Scientist: The target is a DUF2442 domain-containing protein from Treponema: MPNTVEYYISKGFDSKAASYFASGRRKPVNVVPQDSFRLIITFDNNEKRLLDMSSYIQKGNVYYILSDKSIFNRCYIDSDGSVCWDKDPNIDSEKDWSNKIDIGADNCYLESKALC

The starting design is an 89-residue minibinder: MTKEELEKELEKFKKYKRILLKGMGDLSIDEYVEAAEAIFEIIEKLAENAKDAELLKELRSYKKAFASGNVSFQIFESLSDVIEKVINQ

Computed backbone of the complex, before any changes:
């Protein structure tokens, strides 16, 4: 059972994050890559949201490999609800986790915007 | 705090950074909240030891971003750099 908004605020979260945790987590169930490093993500409550990955795709971080559109467009959702990519499509990321790039479900929701 | 104590805080930060950036895989809400609380405490300790007003401003801004649920890789990399500056000031 999730706790109250007040509980999560007492832990140091702001009202947006506290409301998310109090209402319950959302898991991605579908992802569709868009132009300009954006993703349309459908969550397990049928909510659709837009995640802009451009701030993630910077030199010197793990996400920079996604600047290759062929890799970016091969996004998928793993069994844990994370949005994922494989660095090398010929390597099984479940056997070699260093091949996997991911963004967790909470981040997908909190960093996305509602489609309107 | 001594330099050795601050270096222990950096190692603790690296542990929780890895946990939070790994994603939702095996993290329950309680595990996420525990890691976030640990990060808040580390930021507070560093702020008490920051001698440069600019470092203090950066720590406060990262604490605010983290409190809004912003756990992007970029935020964690930037915070890592600030922690090392506090250690080496």

Which site are we looking at?

Colleague: A target surface that includes the aromatics Tyr8, Phe13 and Trp97, the basic Lys11, Arg25 and Lys27, and the acidic Asp80 and Asp102. The starting design has no reliable placement on the target. All structures and binding effects here are computed, and none has been tested experimentally.

Scientist: What does the first step, F40A/A67Q/F73W, do?

Colleague: Predicted affinity falls. The mutations lie in the binder's second, third and fourth helices, and without a dependable complex, none can be singled out. The start remains the incumbent, the best design so far.

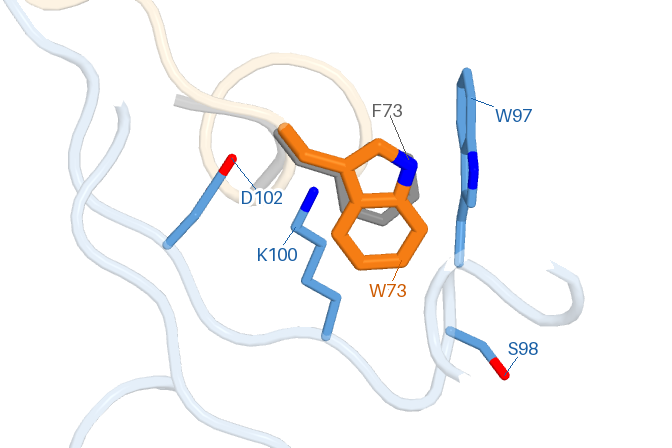
F73W near target Trp97, Lys100 and Asp102, with the old binder overlaid on the new pose, the old side chain gray, the new one orange and target residues blue. Throughout, dashed lines are the polar contacts of just the one model drawn; the discussion ignores those that don't recur across predictions.

Scientist: And K22G/F40N/Q74H?

Colleague: It comes out behind in the prediction. Glycine can destabilize a helix, and asparagine replaces a hydrophobic ring, but the placement is too uncertain to explain the result.

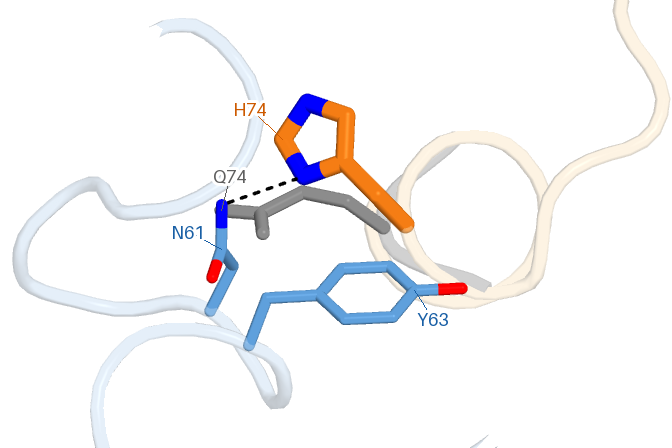
Q74H near target Asn61 and Tyr63, with the old binder overlaid.

Scientist: What about M24F?

Colleague: It is predicted to be neutral. A ring replaces a flexible side chain in the loop after the binder's first helix, and the docking stays unresolved.

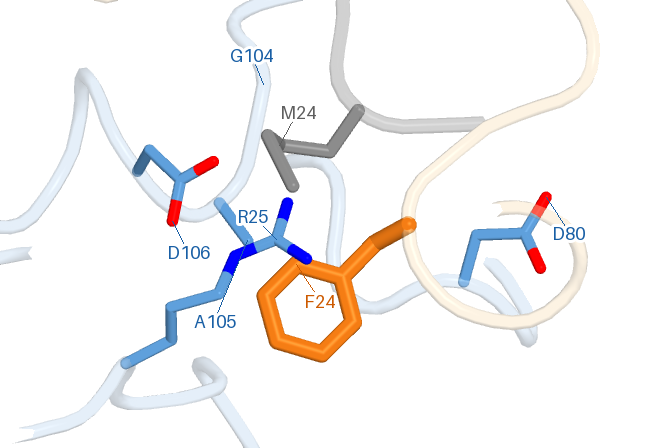
M24F near target Arg25, Asp80 and Ala105.

Scientist: L21K?

Colleague: Predicted affinity hardly moves. The first helix gains a positive charge, with no trustworthy contacts to interpret.

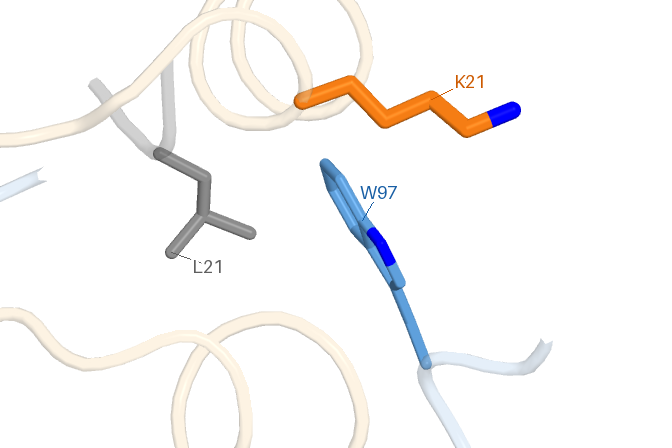
L21K near target Trp97, with the old binder overlaid.

Scientist: How does G23N fare?

Colleague: It comes out about level in the prediction. Asparagine tolerates many of glycine's loop conformations, though the model cannot say what it touches.

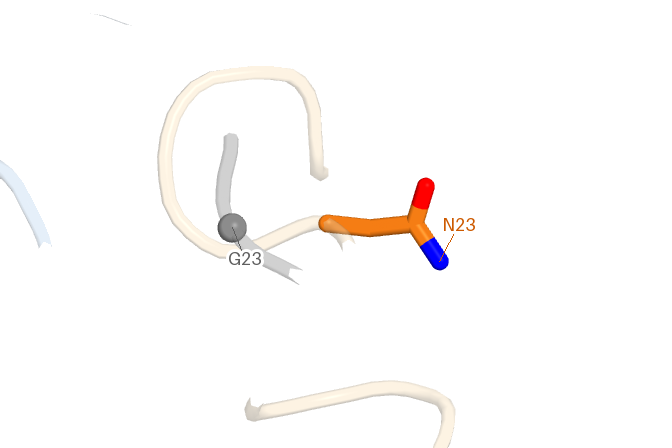
G23N, with the old binder overlaid and no target residue close enough to draw.

Scientist: And L21F/E37A/N70E?

Colleague: The combination is predicted to be neutral. It alters two helices and a loop without settling the binder's position, and individual effects could cancel.

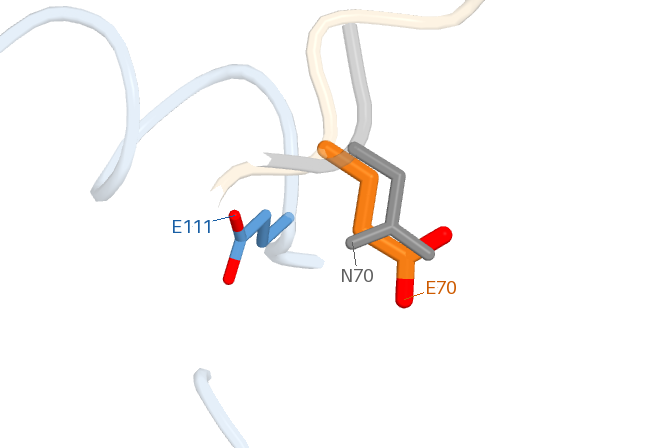
N70E near target Glu111.

Scientist: What does V33K do?

Colleague: Predicted affinity decreases. A long, charged side chain replaces a compact hydrophobic one in the second helix, and there are no reliable contacts to show why that costs.

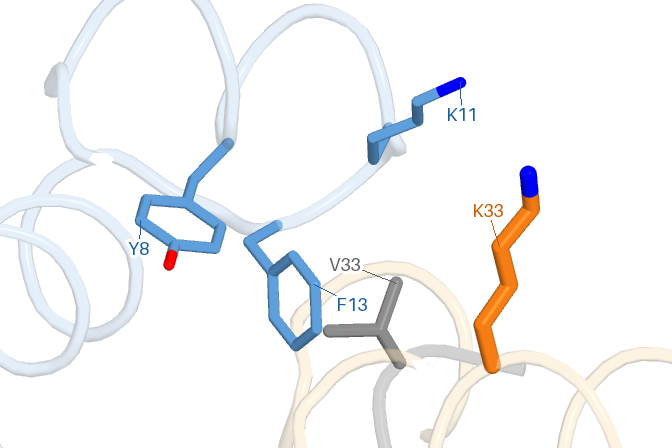
V33K near target Tyr8, Lys11 and Phe13.

Scientist: And F40E, in the same helix?

Colleague: It is predicted to be deleterious, again without a defined complex. Every step that removes the binder's Phe40 has fallen behind, hinting that the ring matters, though only this one isolates it. The start is still the incumbent.

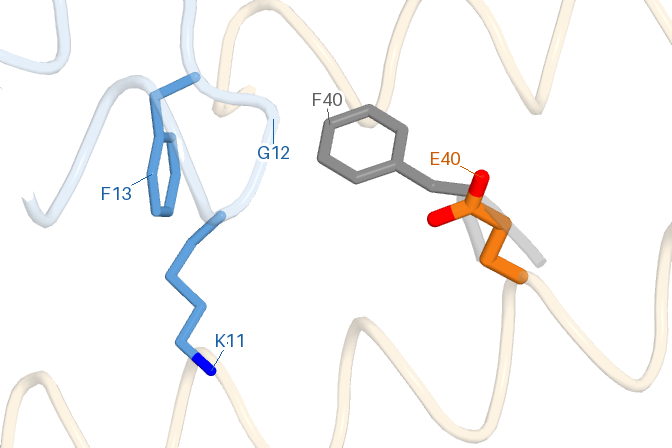
F40E near target Lys11, Gly12 and Phe13.

Scientist: What happens with G25S?

Colleague: The modelled interface improves, giving a new incumbent. The binder now has a credible placement, with its loop residue Ser25 hydrogen-bonding to target Asp80. Glycine has no side chain to offer that carboxylate, so the hydroxyl plausibly helps anchor the loop.

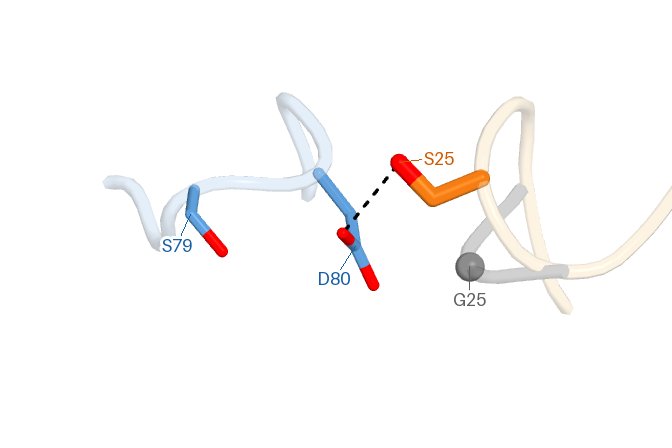
G25S near target Ser79 and Asp80.

Scientist: G23E/I29V/D30F?

Colleague: Predicted affinity falls, and the placement becomes uncertain again. In the incumbent, Ile29 rests against target Tyr8 and Arg25, Asp30 grazes target Asn3, and Gly23 has no stable partner. Shortening Ile29 or restricting the loop could be responsible, but the effects are inseparable.

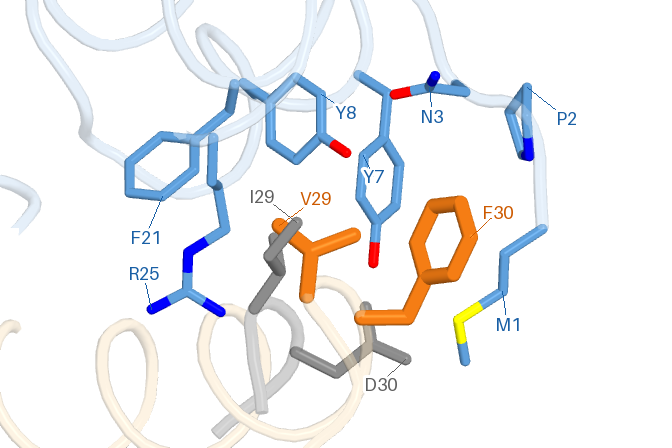
I29V and D30F near target Asn3, Tyr8 and Arg25.

Scientist: What does M24F do in the Ser25 background?

Colleague: Predicted affinity rises, and it is kept. Met24 lay against target Arg25, Lys27 and Ala105, and phenylalanine extends that to Arg26 and Asp106. The backbones of binder residues 24 and 25 now hydrogen-bond to target Asp80, while binder Asp26 no longer crowds that like charge. The mutation was neutral earlier, so the ring probably pays off only once Ser25 positions the loop.

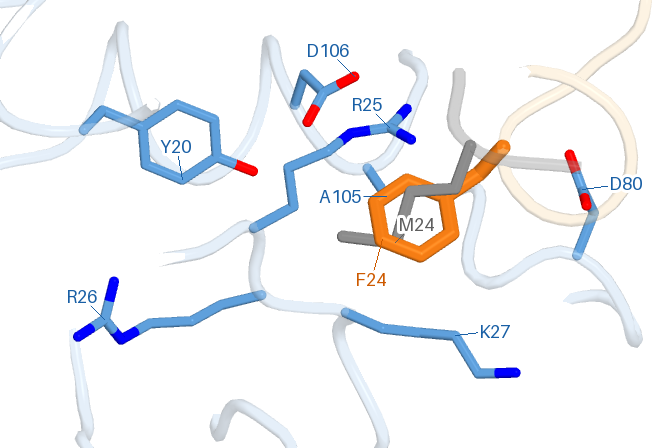
M24F near target Arg25, Arg26, Lys27, Ala105 and Asp106.

Scientist: And F24R/F40W/A67K?

Colleague: The modelled interface deteriorates sharply, leaving no dependable complex. Three contact points change together: Phe24 in its basic surroundings, Phe40 against target Lys11 and Gly12, and Ala67, which touches target Phe13 and pairs backbones with Asp14. Charge repulsion at 24 or crowding at the others could explain it.

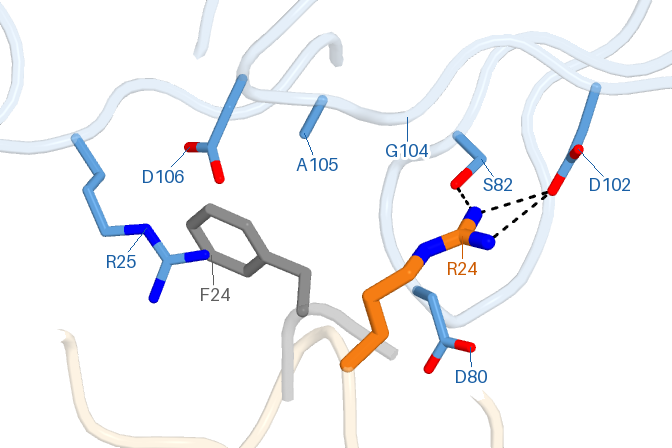
F24R near target Arg25, Asp80 and Asp106.

Scientist: E37A by itself?

Colleague: It is predicted to be deleterious. Binder Glu37 lies along target Lys11 and forms a salt bridge with it. Alanine scarcely reaches the lysine, so the lost charge pair and packing are the likely cost.

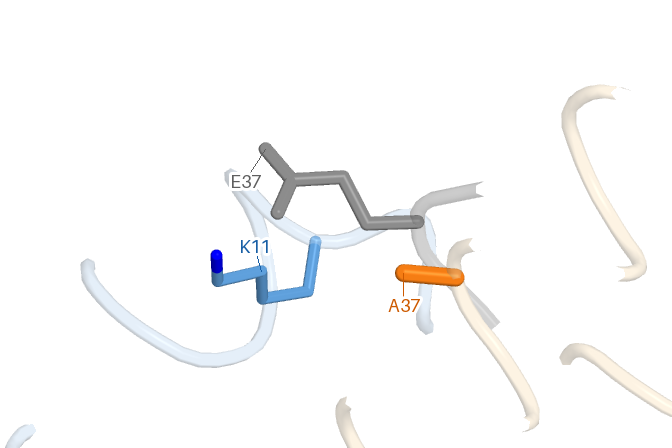
E37A near target Lys11.

Scientist: How about V33Y?

Colleague: It comes out far behind in the prediction, with the docking in doubt. Binder Val33 nestles among target Tyr8, Lys11 and Phe13. Since lysine also fell behind here, the space seems to suit a compact hydrophobic side chain.

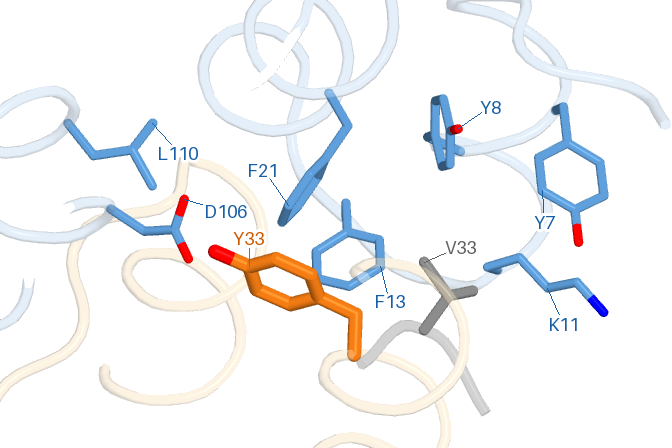
V33Y near target Tyr8, Lys11 and Phe13, with the variant overlaid on the earlier pose.

Scientist: N70D?

Colleague: Predicted affinity increases, so this becomes the incumbent. Asn70, in the loop before the binder's fourth helix, only brushed target Asn107 and Glu111. Aspartate hydrogen-bonds to Asn107, probably because its carboxylate is a stronger acceptor at the same reach.

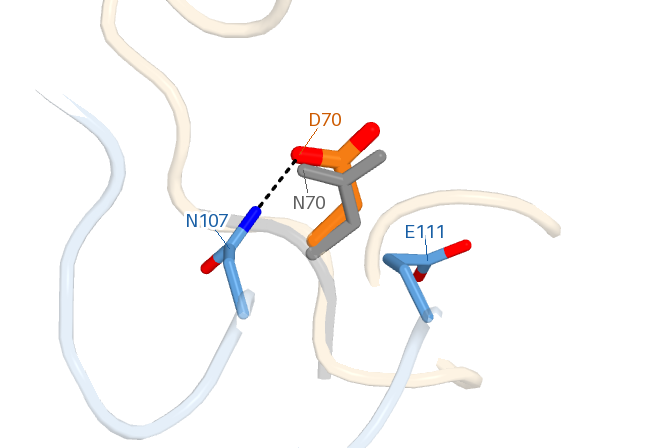
N70D near target Asn107 and Glu111.

Scientist: What about F24Y?

Colleague: Predicted affinity falls steeply. Tyrosine keeps most of the ring's neighbours but loses target Arg26, and binder residues 24 and 25 both lose their backbone hydrogen bonds to target Asp80. Binder Gln74 gains contact with target Tyr63, which doesn't compensate. The added hydroxyl apparently displaces a closely fitted loop.

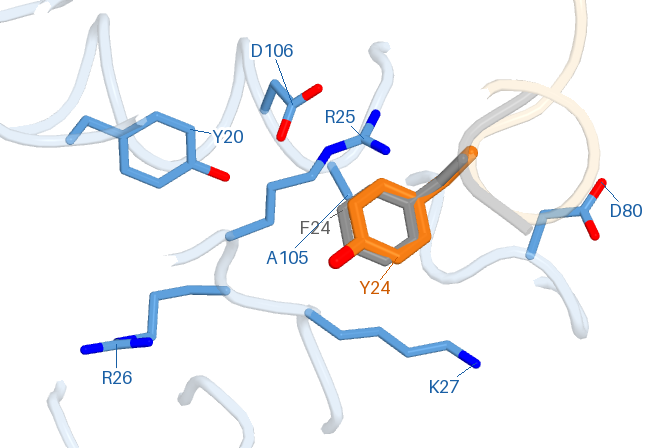
F24Y near target Arg25, Arg26, Asp80 and Asp106.

Scientist: And K17F/I29E/F73R?

Colleague: It comes out ahead in the prediction, and all three are carried forward. Binder position 17 has no lasting target contact either way. Glu29 trades isoleucine's packing against target Tyr8, Phe21 and Arg25 for a hydrogen bond to Tyr8. Phe73 had no stable partner, whereas Arg73 lies along target Trp97, Lys100 and Asp102, hydrogen-bonding to Trp97's backbone and, through its own backbone, to Asp102. It does sit near Lys100's like charge.

Elsewhere, binder Tyr32 meets target Arg25 and binder Val33 meets target Tyr7. The loop's backbone bonds to target Asp80 give way to a backbone-to-backbone one from Phe24, which leaves target Asp106. Arg73 looks important, but no variant isolates it.

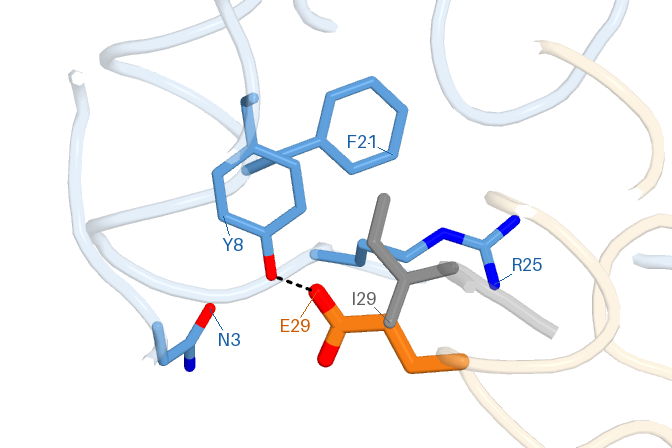
I29E near target Tyr8, Phe21 and Arg25.

Scientist: What does L21F do on its own?

Colleague: It is predicted to be strongly deleterious. Binder Leu21 rests on target Trp97, but phenylalanine contacts Asp102 instead. Binder Arg73 gains a salt bridge to Asp102, and binder residues 70 and 71 hydrogen-bond to target Asn107. Yet the backbone bonds from Phe24 to Asp80 and from Arg73 to Asp102 disappear, suggesting that the ring shifts the fit. The earlier neutral steps at 21 had no settled interface to disturb.

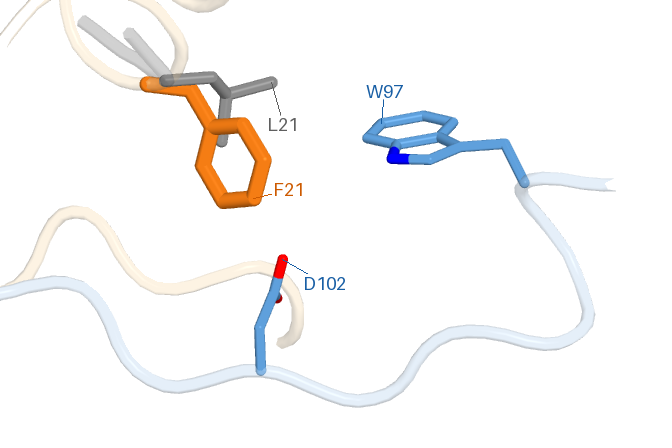
L21F near target Trp97 and Asp102.

Scientist: And K12E/L56K/F66L?

Colleague: The modelled interface improves, and the mutations stay. Binder positions 12 and 56 make no consistent target contact, and 66 only skims target Phe13 before and after. Binder Glu29 gains packing against target Tyr8, and Asp70's hydrogen bond to target Asn107 reappears. The mutated residues' own contacts don't explain the gain, so it may be indirect.

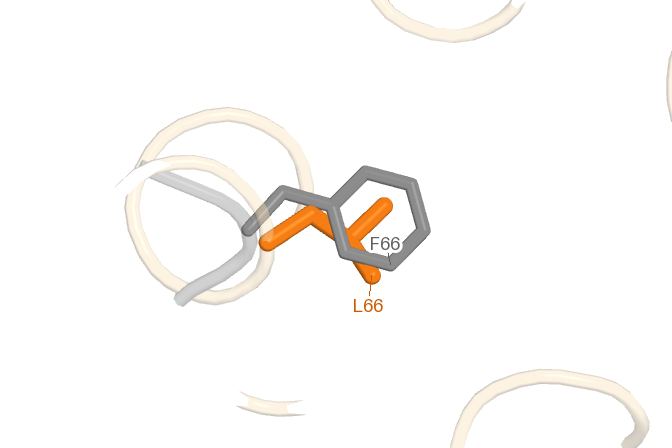
F66L, with no target residue close enough to draw.

Scientist: Which design is best overall?

Colleague: That one, with a confidently modelled interface and predicted affinity far above the start. It carries K12E/K17F/M24F/G25S/I29E/L56K/F66L/N70D/F73R: MTKEELEKELEEFKKYFRILLKGFSDLSEDEYVEAAEAIFEIIEKLAENAKDAELKKELRSYKKALASGDVSRQIFESLSDVIEKVINQ

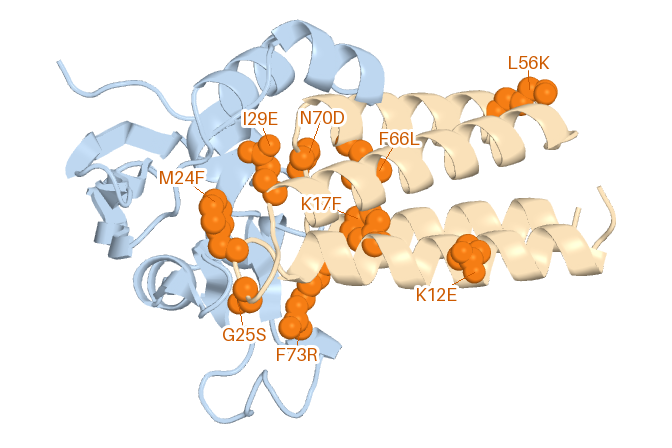
The final complex, with the target pale blue, the binder pale orange and side chains that differ from the start as orange spheres.

Scientist: So what does this target want from a binder?

Colleague: The predictions favor a loop with phenylalanine at 24, against target Arg25, Arg26, Lys27 and Ala105, and serine at 25, hydrogen-bonding to target Ser79 and Asp80. In the second helix, they favor compact Val33 and aromatic Phe40 around target Lys11 and Phe13, with acidic Glu37 pairing with that lysine. They also favor aspartate at 70 for target Asn107 and leucine at 21 against target Trp97.

Binder Arg73 along Trp97, Glu29 at target Tyr8 and small Ala67 beside target Phe13 belong to the best model, but were only changed in combinations. The predictions argue against tyrosine at 24, lysine or tyrosine at 33, alanine at 37, glutamate at 40 and phenylalanine at 21 once the interface has formed. Extra bulk at these close-fitting positions appears especially costly, even when it brings new contacts elsewhere.